# Varying a minibinder against a bacterial DUF3224 protein

The target is a bacterial DUF3224 domain-containing protein.

Target sequence: MSDHASATYEIRSWDETPLHPVEGLPKIARVNATTRFSGEIEGEGTLEYLMTYRDDGVATFVGLERVVGRVGGKSGSFVLRHLGTFEDGVAKATLLVVQGSATGELRGLMGEGGFAASGSRVPLTLDYVIEG

Starting binder sequence: MRRRFRKLTREEAERKAEEIAELLKELRELGILPGFGVTADGEVDMSKQSDAEGVTDSDVRMMARAIVAFFDFMGFDPEKAIEKLRELIEEAKQ

Modelled complex:
């Protein structure tokens, strides 16, 4: 049985740069962002995405986010893998804790979760275990 | 962060995207493809540049729509992006 964490996830800064444009091919961009978690996950994140775009502006993205803070009152850091889309004003992602990435009291953290939101204050969930 | 600008209608978003697309075309003619940065406090930075080689009109329209959609998602007025793009064009002409 896993534990459950709910948090509000917020973009604090977002820097998007076109990456190696090639004539006639779909565009890719790199994103560097900083984020904040509040709730049952508390902390700050640094996020790197790679995004691809359709002609209509629908994006898909993959990335890694290092989070430093607390999960369920335990302190440390961990890395989340993001996989998702931005379509019709809705950002959706699945999240996975990268195995072996956690430190401190969070050592052994494993988990999965996600978010789906149409605004910058994003409800986010994580189902997790800490196996030591 | 609090929403600082109302949600755009689809028609308003398209008009803003068309305006941004025209500015991006001007920058492309100058060899510039800008990135964009925003913060939760509403600061906008479009001064990062990359080479515009191979950027089509379709790419420009896609980029413009993406910028408007992201600003709307963040609750920011896309006019701030337009202002920064105009500044970048003027700087590039000097």
């Amino acid at each position: 049985m896993s534990d459950h964490a709910s948090a509000t996830y917020e973009i604090r800064s977002w820097d998007e740069t076109p990456l190696h444009p090639v004539e006639g091919l779909p565009k890719i961009a790199r994103v560097n962002a900083t984020t904040r978690f509040s709730g049952e996950i508390e902390g700050e994140g640094t996020l790197e995405y790679l995004m691809t775009y359709r002609d209509d502006g629908v994006a898909t993205f993959v990335g890694l986010e290092r989070v430093v803070g607390r999960v369920g009152g335990k302190s440390g850091s961990f890395v989340l893998r993001h996989l998702g889309t931005f379509e019709d004003g809705v950002a959706k992602a699945t999240l996975l804790v990268v195995q072996g990435s956690a430190t401190g009291e969070l050592r052994g953290l494993m988990g999965e979760g996600g978010f789906a939101a149409s605004g910058s204050r994003v409800p986010l969930t994580l189902d997790y275990v800490i196996e030591g | 962060m609090r929403r600082r600008f109302r949600k755009l209608t689809r028609e308003e978003a398209e008009r803003k995207a068309e305006e941004i697309a025209e500015l991006l075309k001007e920058l492309r003619e100058l060899g510039i493809l800008p990135g964009f940065g925003v913060t939760a406090d509403g600061e906008v930075d479009m001064s990062k540049q990359s080479d515009a080689e191979g950027v089509t009109d379709s790419d420009v329209r896609m980029m413009a729509r993406a910028i408007v959609a992201f600003f709307d998602f963040m609750g920011f007025d896309p006019e701030k992006a337009i202002e920064k793009l105009r500044e970048l064009i003027e700087e590039a002409k000097q």

Every structure and binding outcome here comes from a computed prediction of the interface, not from a measurement.

## 1. What does M63Y do in the binder's second helix?

Predicted affinity stays about the same, so the starting design remains the parent sequence. Met63 only grazes the target's Pro18, whereas tyrosine rests against it. Elsewhere, the binder's Phe70 loses contact with target Ile11, and the exchange brings no clear benefit.

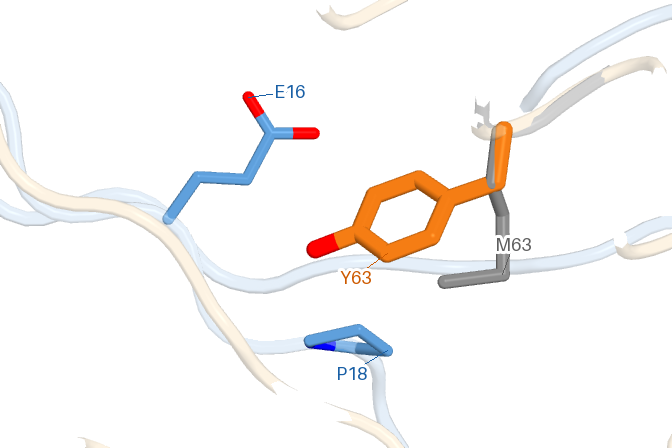
Close-up of M63Y, with the old side chain in gray, the new one in orange and target residues Glu16 and Pro18 in blue. Throughout, dashed lines are the polar contacts of just the one model drawn; the text counts only contacts that most of the models share.

## 2. How does P34F fare in the binder's first strand?

Predicted affinity decreases sharply, and the mutation is dropped. Pro34 makes only slight contact with target Pro18, yet with phenylalanine the binder cannot be placed reliably on the target. Proline restricts the backbone, so its role may be to hold the local shape.

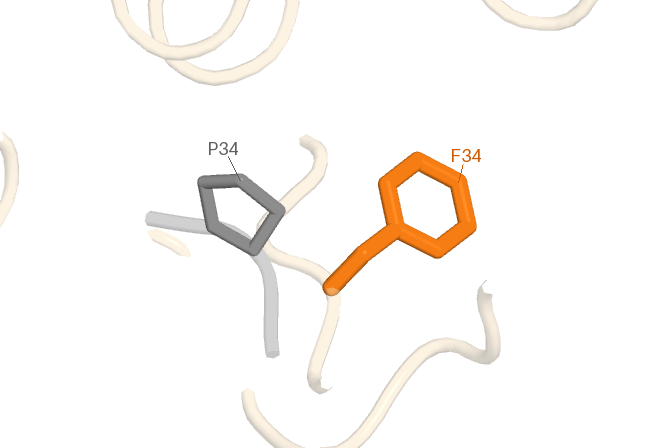
Close-up of P34F, with no target residue near enough to be drawn.

## 3. What follows from S58Y in the second helix?

There is a large decrease in predicted affinity, and the parent sequence stands. The binder's Ser58 just brushes target Asp55, while the tyrosine variant has no dependable modelled complex. A bulky ring may not fit where the small serine sits.

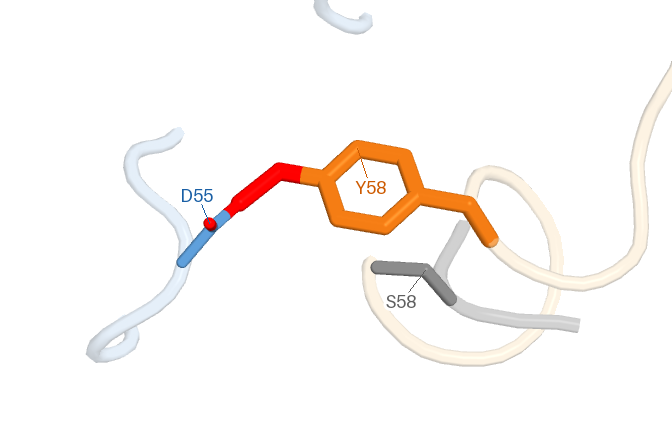
Close-up of S58Y with target Asp55.

## 4. What happens with M63W in the second helix?

Predicted affinity increases, and M63W joins the parent sequence. Where methionine scarcely reaches target Pro18, tryptophan lies against Glu16, Pro18 and Tyr53. The binder's Phe73 also gains target Ala117 but gives up its backbone hydrogen bond to Ser120, and binder Phe70 leaves target Ile11.

The broad indole ring probably spans a patch that neither methionine nor tyrosine covers. Since tyrosine brings no gain, an aromatic ring alone does not seem to be enough.

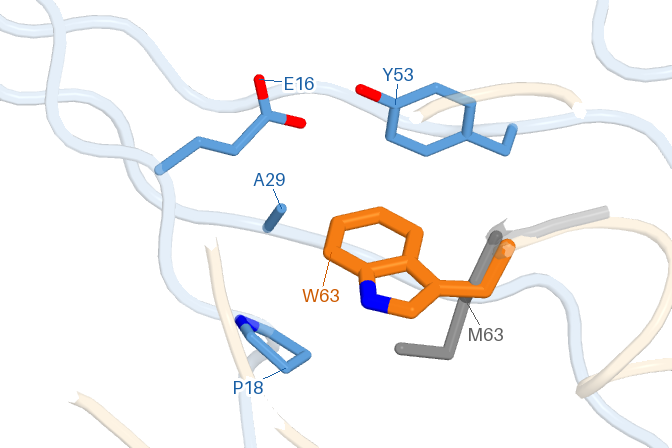
Close-up of M63W with target Glu16, Pro18, Ala29 and Tyr53.

## 5. How does the second helix respond to R65A?

The mutation decreases predicted affinity, so Arg65 stays. In the parent sequence this arginine only skims target Asp55, although in the starting model it forms a hydrogen bond to that residue's backbone. Alanine has no consistent target contact. A long, positive side chain may be useful beside this acidic loop residue even when the contact is light.

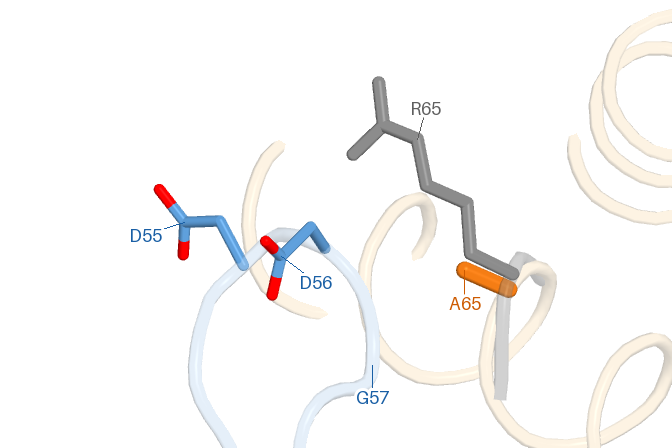
Close-up of R65A with target Asp55, Asp56 and Gly57.

## 6. What does the charge reversal D59K do?

Predicted affinity decreases, and aspartate is retained. From the binder's second helix, Asp59 lies against target Lys27 and forms a salt bridge with it. Lysine loses that pairing and merely brushes target Leu25 and Asp55, while binder Phe73 loses target Ala117. Removing the attraction between opposite charges is the likely cost.

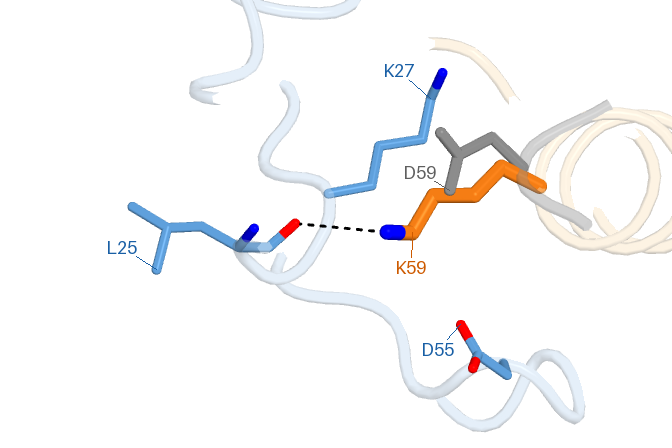
Close-up of D59K with target Leu25, Lys27 and Asp55.

## 7. How does V38Y fare in the binder's second strand?

It decreases predicted affinity and is set aside. Tyrosine keeps Val38's backbone hydrogen bond to target Trp14, contacts the target strand from Ile11 through Trp14, and adds a hydrogen bond to the Ile11 backbone. However, binder Ala40 loses its hydrogen bond and packing with target Arg12, and binder Phe36 leaves Trp14. The rigid ring may crowd the paired strands, so extra contacts need not mean a better fit.

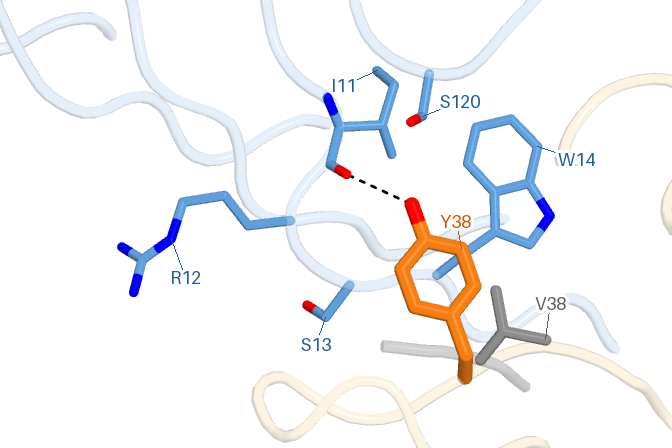
Close-up of V38Y with target Ile11, Arg12, Ser13, Trp14 and Ser120.

## 8. What is the effect of K48N in a binder loop?

Predicted affinity hardly moves, and the parent sequence keeps Lys48. The lysine's packing and salt bridge with target Asp15 give way to a hydrogen bond from asparagine. A neutral polar partner appears to serve about as well as a charged one here.

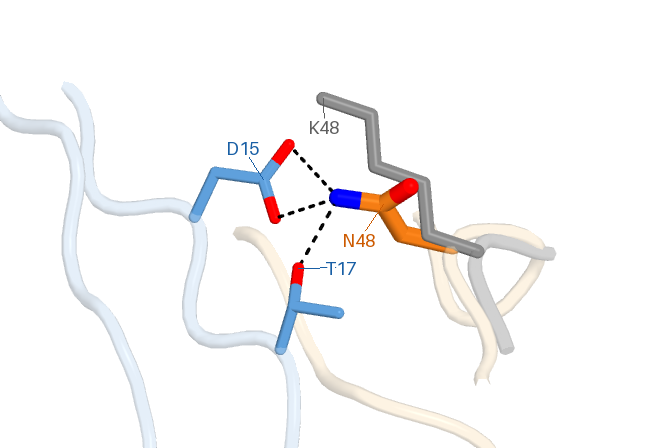
Close-up of K48N with target Asp15 and Thr17.

## 9. What comes of F70M in the second helix?

No clear change in predicted affinity results, so Phe70 remains. Both side chains rest on target Trp14, suggesting that a flexible hydrophobic group can stand in for the ring. Nearby, binder Phe73 gains target Ile11 and Ser120, including a backbone hydrogen bond to the latter. The binder's Phe36 and Met74 lose their contacts with Trp14 and Ser120, respectively.

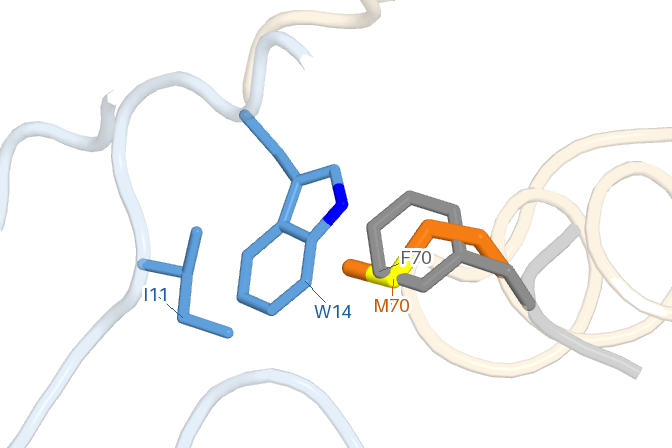
Close-up of F70M with target Ile11 and Trp14.

## 10. How does the second strand respond to V38M?

Predicted affinity holds roughly level, and the mutation is not carried forward. The backbone hydrogen bond to target Trp14 survives, although binder Phe36 leaves Trp14 and binder Met62 leaves target Asp55. This position seems to work mainly through its backbone, and flexible methionine may be easier to accommodate than tyrosine.

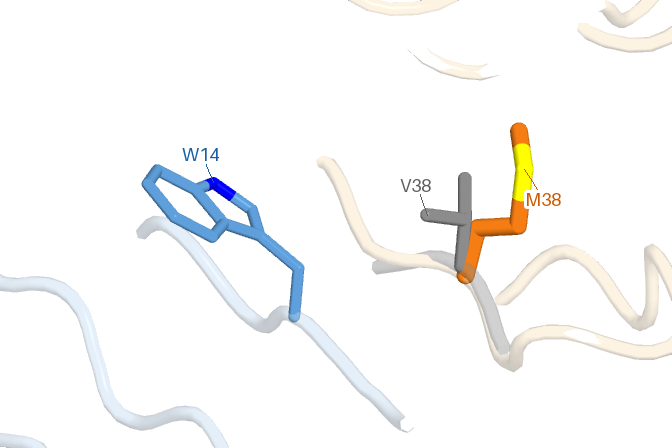
Close-up of V38M with target Trp14.

## 11. What does F36H do in the same strand?

A decrease in predicted affinity leaves the parent sequence as it is. The binder's Phe36 lies against target Trp14 and Glu16 and shares a backbone hydrogen bond with Glu16. Histidine keeps the Glu16 contacts and adds a hydrogen bond there, but loses Trp14. Binder Ala40 also separates from target Arg12, while binder Val38 and Thr56 pick up target Ser13 and Glu23.

The larger, less polar phenyl ring may suit this site better. Losing Trp14 cannot be the whole explanation, since F70M and V38M shed the same contact without a clear penalty.

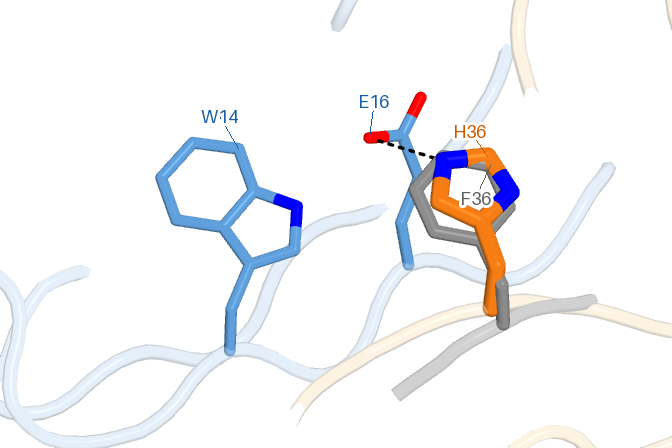
Close-up of F36H with target Trp14 and Glu16.

## 12. What follows from F73M in the second helix?

Predicted affinity decreases, so Phe73 is kept. Its ring sits among target Phe86, Ala91, Ala117, Ser118 and Gly119. Methionine retains packing only with Phe86 and Ser118, though it adds a backbone hydrogen bond to Gly119. The slimmer side chain probably fills this largely nonpolar pocket less completely.

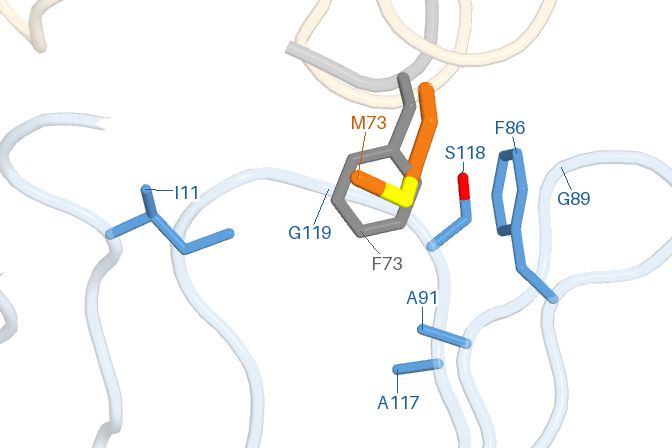
Close-up of F73M with target residues including Phe86, Ala91, Ala117, Ser118 and Gly119.

## 13. How does the loop mutation A40P fare?

Predicted affinity is essentially unchanged, and Ala40 stays. Proline, which has no backbone NH, loses alanine's hydrogen bond and packing with target Arg12 and leans on Ser13 instead. Binder Val38 gains packing with target Ser13 and Trp14, and binder Arg65 bonds to the target's Asp55 backbone, while binder Phe36 and Met62 lose Trp14 and Asp55. The Arg12 contact thus appears replaceable.

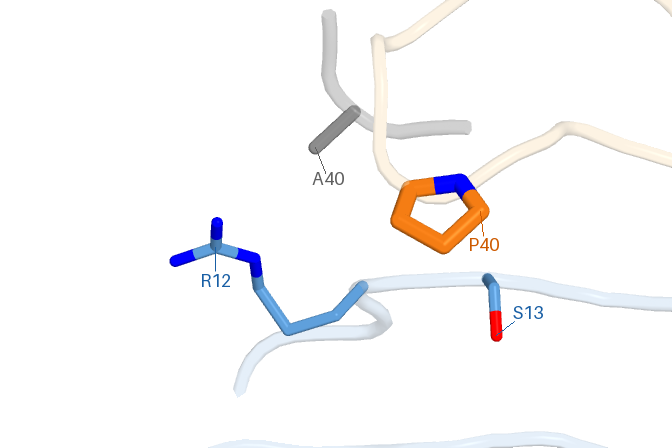
Close-up of A40P with target Arg12 and Ser13, showing the old binder laid onto the new pose.

## 14. What happens with P34L in the first strand?

Predicted affinity decreases steeply, and the variant is discarded. Leucine, like proline, only grazes target Pro18. Binder Thr56 gains target Glu23 and binder Phe73 loses target Ala117, but these small shifts do not explain so large an effect. Together with P34F, the result suggests a structural role for the proline.

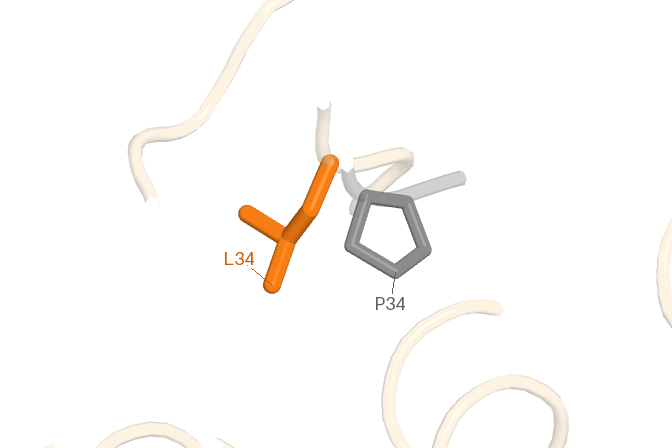
Close-up of P34L, with no target residue close enough to appear.

## 15. What is the effect of T39D in the second strand?

It leaves predicted affinity about where it is, and the parent sequence keeps Thr39. Both residues make only glancing contact with target Arg12 and Ser13, and the new negative charge forms no salt bridge with the arginine. Binder Val38 and Thr56 gain packing, while binder Phe36 loses target Trp14 and binder Ala40 loses Arg12, with no clear net effect.

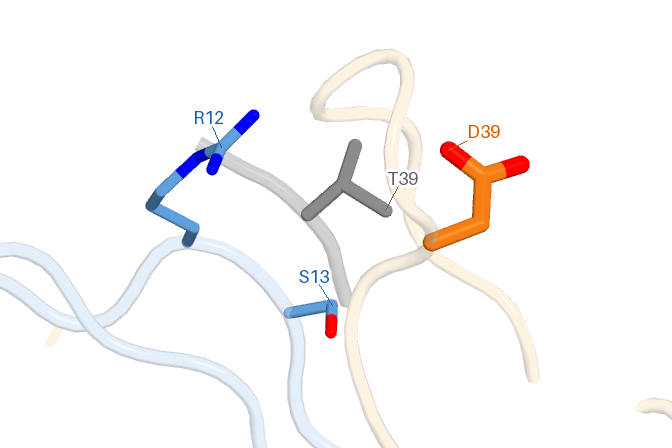
Close-up of T39D with target Arg12 and Ser13.

## 16. What comes of D59R in the second helix?

Predicted affinity decreases, and Asp59 remains. Arginine forms hydrogen bonds to the backbone of target Val22 and Leu25, but it replaces the salt bridge to Lys27 with a close approach of positive charges. Binder Phe73 also loses target Ala117. With lysine and arginine both faring worse, the negative charge is probably what matters.

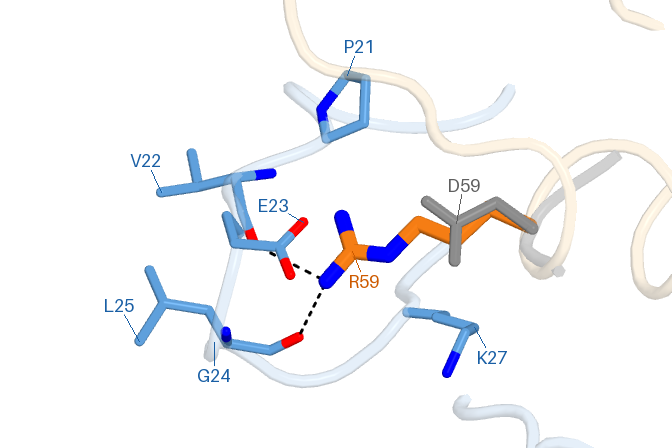
Close-up of D59R with target residues including Val22, Leu25 and Lys27.

## 17. How does the second helix respond to F73R?

Predicted affinity decreases greatly, so the mutation is dropped. Phenylalanine fits among target Phe86, Ala91 and Ala117 through Gly119, whereas the arginine variant yields no trustworthy bound arrangement. Burying a charge in that pocket would plausibly cost much more than the looser hydrophobic fit of methionine.

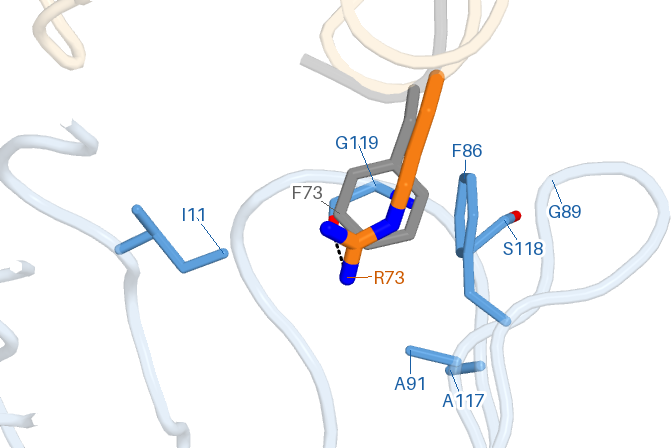
Close-up of F73R with target residues including Phe86, Ala91, Ala117, Ser118 and Gly119.

## 18. What does S50F do in the binder's fourth strand?

A large decrease in predicted affinity follows, and Ser50 is retained. Serine touches target Pro18 and forms a hydrogen bond to its backbone. Phenylalanine contacts target Thr17 and Pro18 but lacks that bond. The binder's Phe36, Trp63 and Phe73 also lose target Trp14, Tyr53 and Ala117, respectively, suggesting that the ring disturbs the fit across the interface.

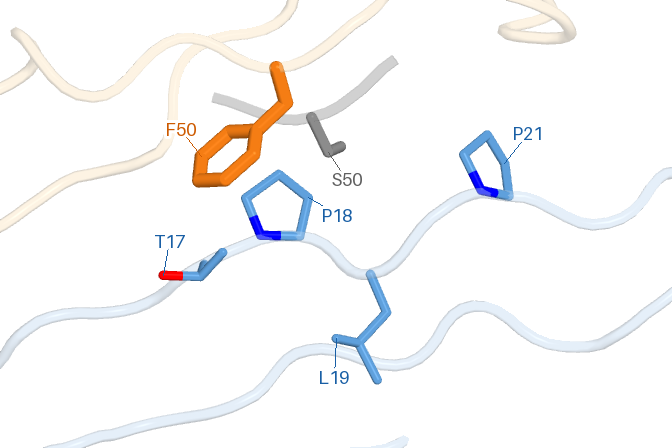
Close-up of S50F with target Thr17, Pro18, Leu19 and Pro21.

## 19. How does A66R fare in the second helix?

The mutation increases predicted affinity and enters the parent sequence. Arginine preserves alanine's contact with target Tyr53 and reaches Glu16 to form a salt bridge. This charge pairing probably outweighs the packing lost between binder Phe36 and target Trp14, and between binder Met62 and target Asp55.

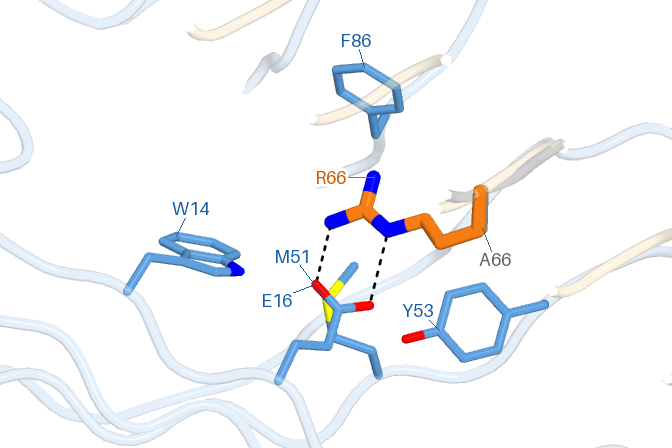
Close-up of A66R with target Trp14, Glu16, Met51, Tyr53 and Phe86.

## The best design

The best design carries M63W/A66R. Its predicted affinity is far higher than that of the starting binder, and its interface is modelled with confidence.

Final binder sequence: MRRRFRKLTREEAERKAEEIAELLKELRELGILPGFGVTADGEVDMSKQSDAEGVTDSDVRMWARRIVAFFDFMGFDPEKAIEKLRELIEEAKQ

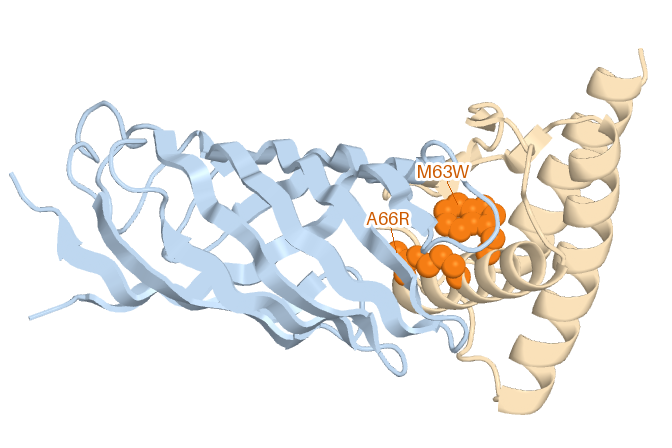
The whole final complex, with the target in pale blue, the binder in pale orange and the side chains that differ from the start as orange spheres.

## What this target wants from a binder

The predictions favor large aromatic side chains on the binder's second helix. Tryptophan at 63 spans target Glu16, Pro18 and Tyr53, while phenylalanine at 73 fills the pocket around target Phe86 and Ala117. They also favor complementary charges on that helix: aspartate at 59 for target Lys27, arginine at 66 for target Glu16, and arginine at 65 beside target Asp55.

In the models, binder positions 36 and 38 pair through their backbones with target Glu16 and Trp14. Phenylalanine is preferred to histidine at 36, and valine or methionine to tyrosine at 38. Binder positions 39, 40, 48 and 70 each tolerate the substitution tried.

The predictions argue against a positive charge at binder position 59 or 73, bulky rings in place of Ser50 or Ser58, and replacement of Pro34. The binder's Pro34 and Ser58 have very little contact with the target, so light contact alone does not mark a position as free to change.